# A nanobody against a bacterial TIR domain

A phenylalanine stands out among the small serine, glycine and alanine residues of a helix in the target, a TIR domain-containing protein from Alphaproteobacteria. All structures and effects on binding described here are computed, not measured, and may be mistaken.

Target sequence: MGAHVFLSYASADRALADEITRSLGEAGLTVTRPDTIAAPTDGPSLDALKTALTNADVMIAIVPPTGTPGSNNVSFEVGAADALDKPVVAVTNDVSDAIDFGRFQPVSAKDLPDLVRHVRALLKGQ

Starting nanobody: EVQLVESGGGLVQAGGSLRLSCVASGIIIEYSFLAWYRQPPGNERDWVATISSRSTVYADSVKGRFTVSRDNAKNTLYLQMNSLEPEDTATYYCWDMYRNIWGQGTLVTVSS

Structure prediction before any mutation:
């Protein structure tokens, strides 16, 4: 399948992002991890994000606590992926602290095999 | 031709409310991905909120205080701003993501 995953995360969650990238890579998935810190404010930054999201089959968002650095960027990227009709999987260490995205069910960061199963299920539904 | 025109800015005291409007022409906002940004004096533009047909998303600093909505019949996007703080002082812009088009902005000044 060669499916692509867009992994959105704040810099404080880099260690978890590395674990997720490794687990997905072992499952044969390609992971793109954005290098942006803030929502785009110009055409080239927006075009780069749109290209990355268009090429992705699914987004995984590691949800940071509200008010922490990078939280706005993760929220913006989730909204953009949703607007482009891309499936989104929210990952959290504590479900009670997760940002409410309405229809997105959080997956525990402590169960990476379950995360891989969710991603595979979303890819099959495409 | 596509145009976005913001209005509703002005001077308001801290704790007050203000509603901004963005009137669109040449696009149908119901099917658009639109955002509000703001530029505080002497600073870069900051993202405020995004609305699409599927969801609305807010920056942390405005959650619970600002609400984005739209009126499809008037082809108009709104930003309702409550519990305003001096830090909300900025020129507010609406933006169409798909066409990368900005309005000219409307100035909001929040005094203490």

Numbering runs sequentially along each chain, without an antibody scheme. The target's phenylalanine, F76, starts against binder framework residue W47. Further along the helix, binder F33 in CDR1 covers target G79, A80 and A83, while CDR2 meets target D82 and D85. CDR3 reaches target L46 and K50. All mutations are in the binder, and each variant is compared with the baseline, the best design so far.

## 1. S53→H, M97→F and N100→D

Together, S53→H, M97→F and N100→D are expected to enhance affinity. Binder S53 has no stable contact, whereas histidine rests on target A83 and hydrogen-bonds to D85. Binder F97 keeps methionine's contacts with target L46 and K50, adds F76 and A80, and forms a backbone hydrogen bond to K50. The new aspartate settles against target L46.

Elsewhere, binder T50 gains target F76, while binder Y37 lets go of target P40 and T41. Fuller coverage of the helix may explain the gain, though no single mutation can be credited. This variant becomes the baseline.

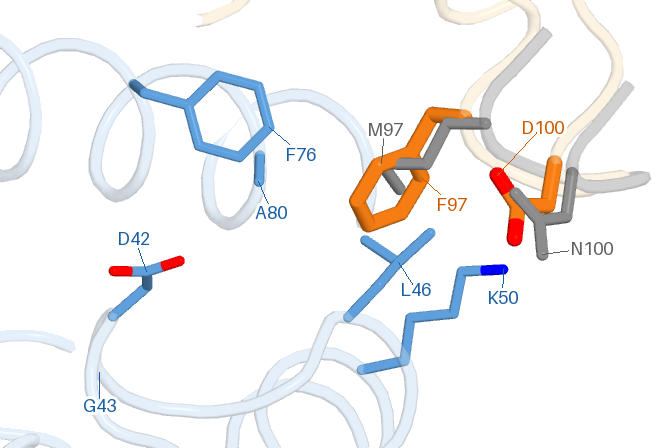
M97→F and N100→D near target L46, K50, F76 and A80, with old side chains gray, new ones orange and target residues blue. The close-ups each come from a single predicted structure, whose polar contacts are dashed; the text follows the consensus of the predictions, so the two can differ.

## 2. S52→D

S52→D is expected to reduce affinity sharply. The CDR2 serine sits against target A83, and with aspartate the nanobody has no reliably predicted placement. A carboxylate probably fits poorly beside that methyl group and the target's acidic D82. Serine stays.

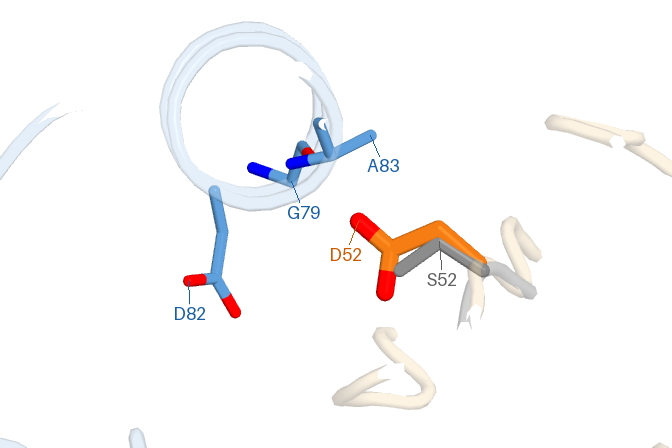
S52→D laid onto the baseline pose, beside target G79, D82 and A83.

## 3. S52→T, A59→G and Y98→W

Combining S52→T, A59→G and Y98→W is expected to reduce affinity. Threonine still meets target A83, and glycine, like alanine, only grazes target N72. In CDR3, tryptophan keeps the backbone hydrogen bond to target K50 and the contact with L84, and adds packing on K50, but loses tyrosine's hydrogen bond to the A83 backbone. That loss may contribute, although the three effects cannot be separated. The baseline holds.

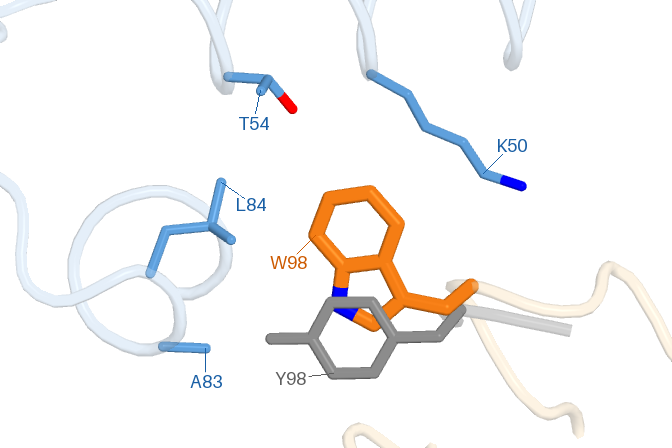
Y98→W among target K50, T54, A83 and L84.

## 4. F33→Q

A large reduction in affinity is expected from F33→Q. Phenylalanine covers target G79, A80 and A83, while the glutamine variant yields no dependable model of the complex. These small residues offer a shallow, nonpolar surface that plausibly suits a flat ring better than a flexible amide. The mutation is dropped.

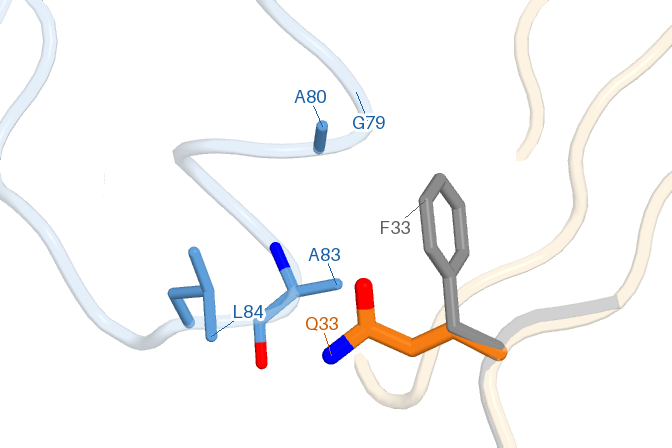
F33→Q superimposed on the baseline pose, facing target G79, A80, A83 and L84.

## 5. S52→T, R54→F and D100→E

With S52→T, R54→F and D100→E, affinity is expected to fall steeply. No convincing pose emerges. In the baseline, binder R54 forms salt bridges with target D82 and D85, despite lying near target R103. Phenylalanine cannot pair with those acids, a likely cost, but the changes facing target A83 and L46 may also matter. None is kept.

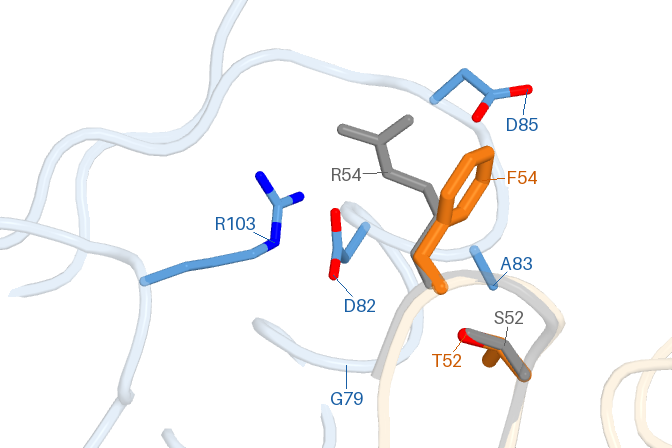
R54→F and S52→T placed on the baseline pose, near target D82, A83, D85 and R103.

## 6. S55→F, A59→V and Y98→R

The variant carrying S55→F, A59→V and Y98→R is expected to reduce affinity greatly. Binder position 55 trades its hydrogen bond to target D82 for packing on S75, V78, G79 and F101. Valine finds no lasting partner, and arginine gains a salt bridge to target D85 while giving up K50 and L84.

The pose shifts, separating binder S52 from target A83 and breaking the bond from binder H53 to target D85. The new contacts apparently fail to repay this disruption, and the baseline stands.

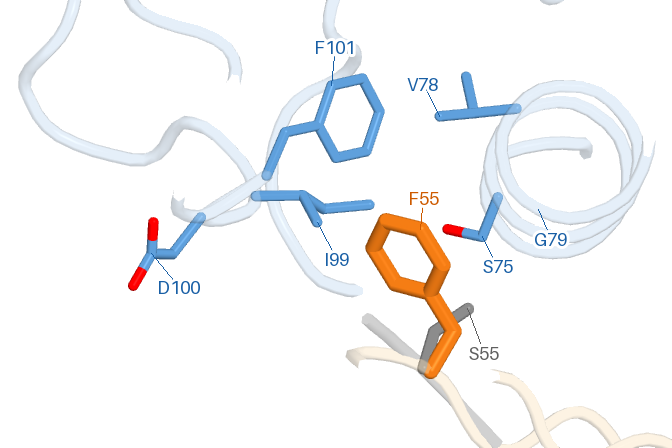
S55→F with the old binder laid onto the new pose, near target S75, V78, G79 and F101.

## 7. H53→F

H53→F alone is expected to reduce affinity severely. Histidine both touches target A83 and hydrogen-bonds to D85; with phenylalanine, the binder's placement becomes uncertain. The starting serine also lacks that bond, so the problem may include putting a bulky nonpolar ring beside a carboxylate. Histidine remains.

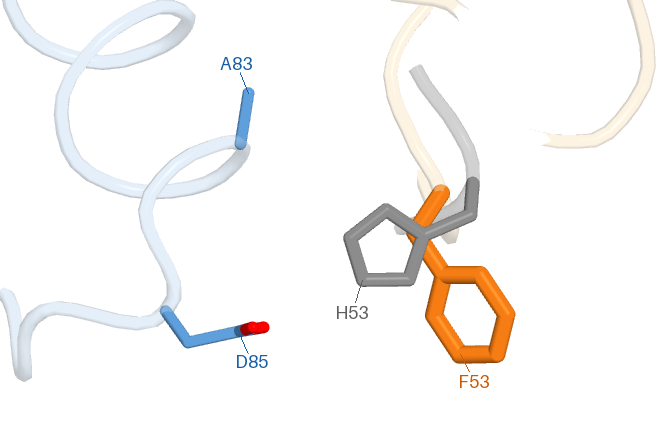
H53→F overlaid on the baseline pose, next to target A83 and D85.

## 8. R54→S, F97→L and Y98→M

Much lower affinity is expected for R54→S, F97→L and Y98→M. The complex cannot be modelled with confidence. Serine cannot reproduce arginine's salt bridges to target D82 and D85, and CDR3 loses the rings that meet target F76 and L84. Losing the charge is a plausible cause, shared with variant 5, but neither variant isolates it. The baseline is unchanged.

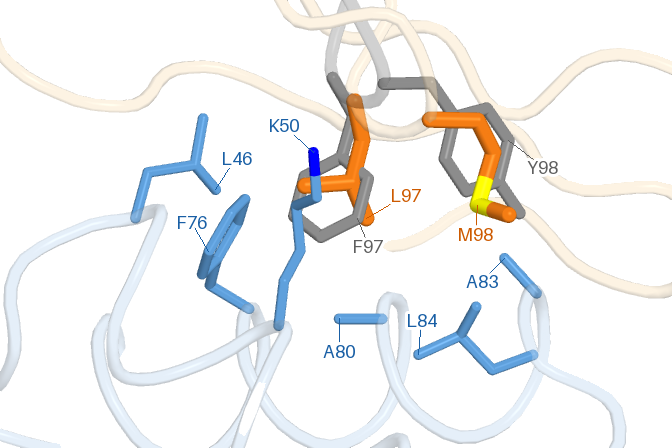
F97→L and Y98→M with target L46, K50, F76, A80, A83 and L84.

## 9. S55→R, Y98→F and D100→E

S55→R, Y98→F and D100→E are expected to reduce affinity by a wide margin. New salt bridges join binder R55 to target D82 and binder E100 to target K50, but each newcomer also approaches a like charge, target R103 and D47 respectively. Phenylalanine lacks tyrosine's bond to the target A83 backbone, and binder H53 loses its bond to target D85. Repulsion and lost hydrogen bonds may outweigh the new pairs. The variant is set aside.

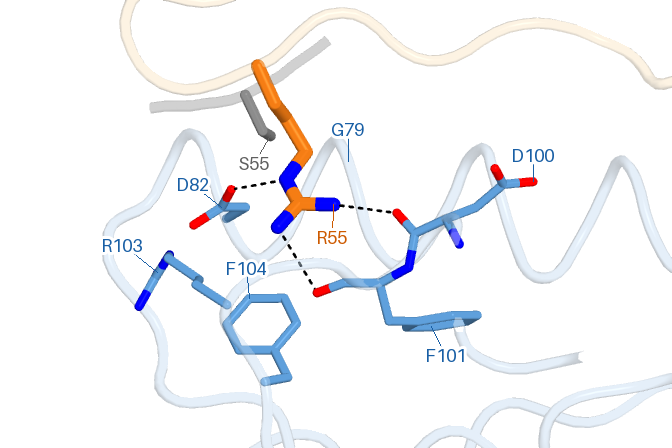
S55→R near target D82, R103 and F104.

## 10. S55→A, Y58→H and D100→E

Introducing S55→A, Y58→H and D100→E is expected to reduce affinity drastically. Alanine removes the hydroxyl that bonds to target D82. In the baseline, binder Y58 only brushes target S75, and binder D100 lies against target L46. Without a trustworthy pose for the variant, the cause stays unresolved, and nothing carries forward.

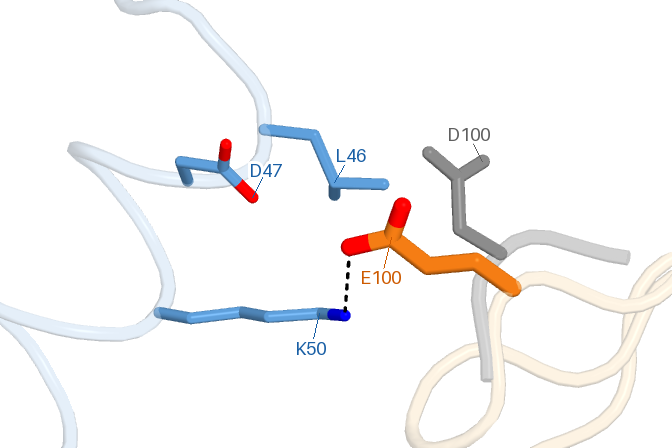
D100→E beside target L46, D47 and K50.

## 11. F33→W

For F33→W, the expected result is a major reduction in affinity. Tryptophan covers target G79, A80 and A83 just as phenylalanine does, but binder T50 loses target F76 and binder F97 loses target A80. The larger ring may disturb neighbouring packing, though these modest changes hardly explain so large an effect. Phenylalanine is retained.

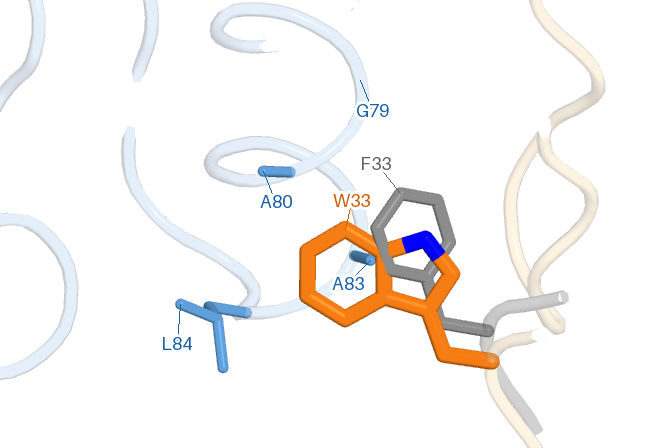
F33→W over target G79, A80, A83 and L84.

## 12. F33→L

F33→L is expected to reduce affinity strongly. Leucine reaches target A80 and A83 but misses G79. Binder V57 switches from target S75 to G79, and binder T50 loses target F76. Taken with glutamine and tryptophan, this suggests that the patch needs phenylalanine's size and shape as well as its hydrophobicity. The baseline stays.

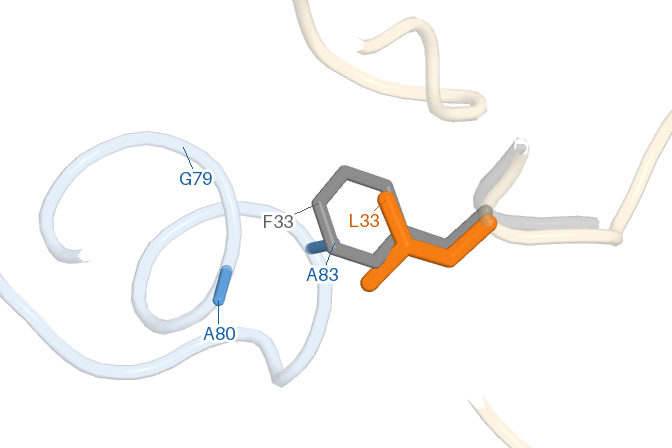
F33→L facing target G79, A80 and A83.

## 13. V57→W

V57→W is expected to enhance affinity. Valine in this CDR2 position touches only target S75. Tryptophan keeps that contact and extends across target V78 and G79 on the helix to F101, G102 and F104 in the adjacent loop. Its broad ring probably buries nonpolar surface beyond valine's reach. Although binder F97 loses target A80, binder F33 gains target F76. The mutation joins the baseline.

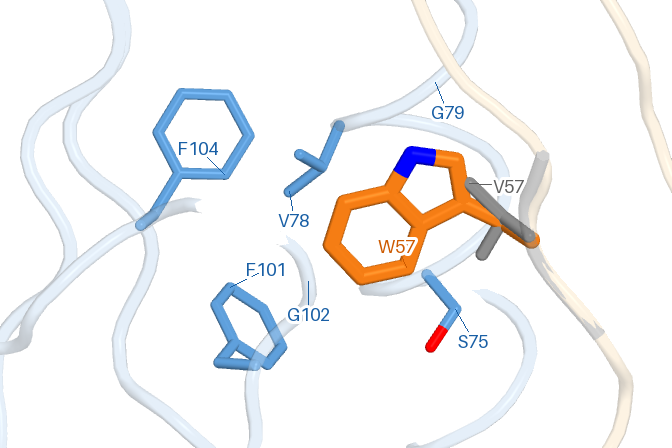
V57→W with target S75, V78, G79, F101, G102 and F104.

## 14. F97→L, Y98→W and D100→V

The CDR3 mutations F97→L, Y98→W and D100→V are together expected to enhance affinity. In the current baseline, binder F97 contacts target L49, K50 and F76, while binder Y98 offers only a backbone hydrogen bond to target K50. Afterwards, leucine lies against target L46 and F76, and tryptophan against target K50, A80 and L84. Valine meets target G43, whereas aspartate only skims K50.

Nonpolar packing seems to compensate for the lost backbone bonds to target K50. Binder L97 and W98 each appear in an earlier, unfavorable combination, so their value may depend on context. All three carry forward.

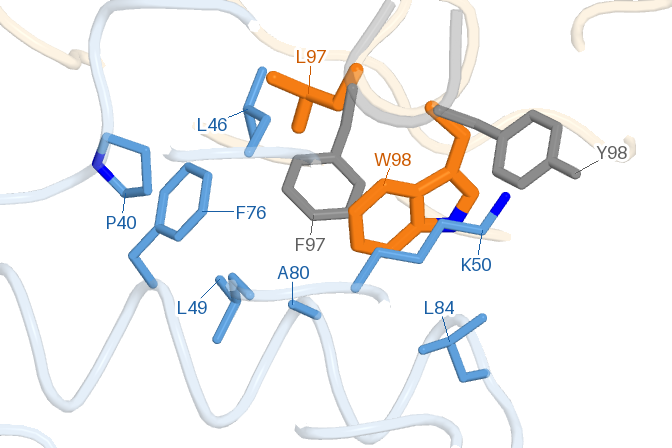
F97→L and Y98→W among target L46, L49, K50, F76, A80 and L84.

## 15. A59→S

A59→S is expected to leave affinity essentially unchanged. Both side chains make only glancing contact with target N72, so the added hydroxyl appears to find no useful partner. The baseline keeps alanine.

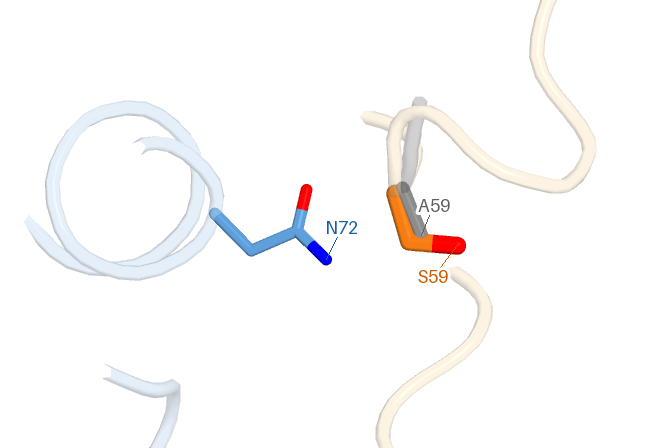
A59→S beside target N72.

## 16. H53→K, W57→N and L97→F

H53→K, W57→N and L97→F are expected to reduce affinity heavily. Lysine holds neither of histidine's target partners, A83 and D85. Asparagine scarcely reaches target S75 and G79 and leaves the adjacent loop uncovered, while phenylalanine exchanges target L46 and F76 for K50. With contacts lost at every mutated position, the cost may be shared. None is adopted.

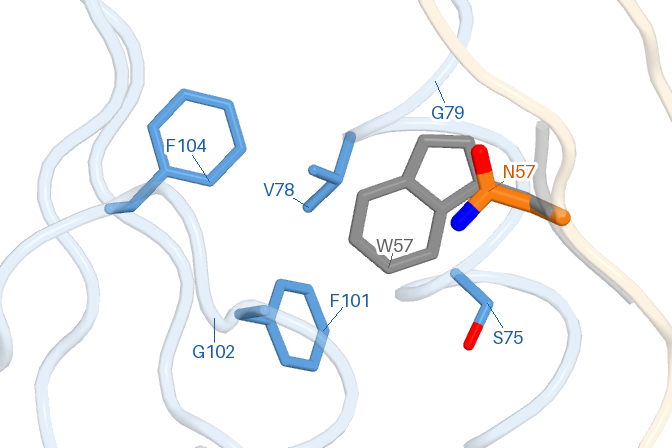
W57→N near target S75, V78, G79, F101, G102 and F104.

## The resulting design

Variant 14 is the best overall and is expected to have much higher affinity than the starting nanobody. It carries S53→H, V57→W, M97→L, Y98→W and N100→V, and its interface is predicted with confidence.

Final sequence: EVQLVESGGGLVQAGGSLRLSCVASGIIIEYSFLAWYRQPPGNERDWVATISHRSTWYADSVKGRFTVSRDNAKNTLYLQMNSLEPEDTATYYCWDLWRVIWGQGTLVTVSS

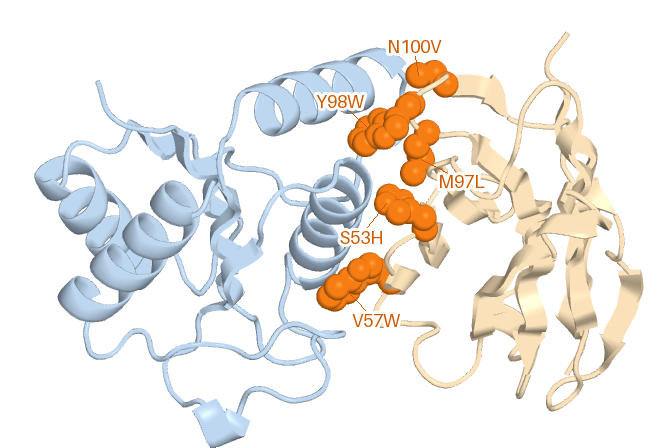
The final complex, with the target pale blue, the binder pale orange and side chains that differ from the start as orange spheres.

## What this target wants from a binder

The predictions favor closely fitted nonpolar side chains along the target helix. Binder position 33 prefers phenylalanine over target G79, A80 and A83, and position 57 prefers tryptophan spanning the helix and the target's F101–F104 loop. In CDR3, L97, W98 and V100 are favored as a set. Binder framework residues Y37, W47 and D60 also contact the target but remain untested.

Near target D82 and D85, the models favor a polar CDR2: a small serine at 52, hydrogen bonds from histidine at 53 and serine at 55, and salt bridges from arginine at 54. The evidence for positions 54 and 55 comes only from combined mutations.

The predictions argue against an acid at binder position 52, a nonpolar ring at 53, and a larger, smaller or polar replacement at 33. They also suggest caution with new salt bridges that sit beside like charges, and with added packing that displaces CDR2's existing hydrogen bonds.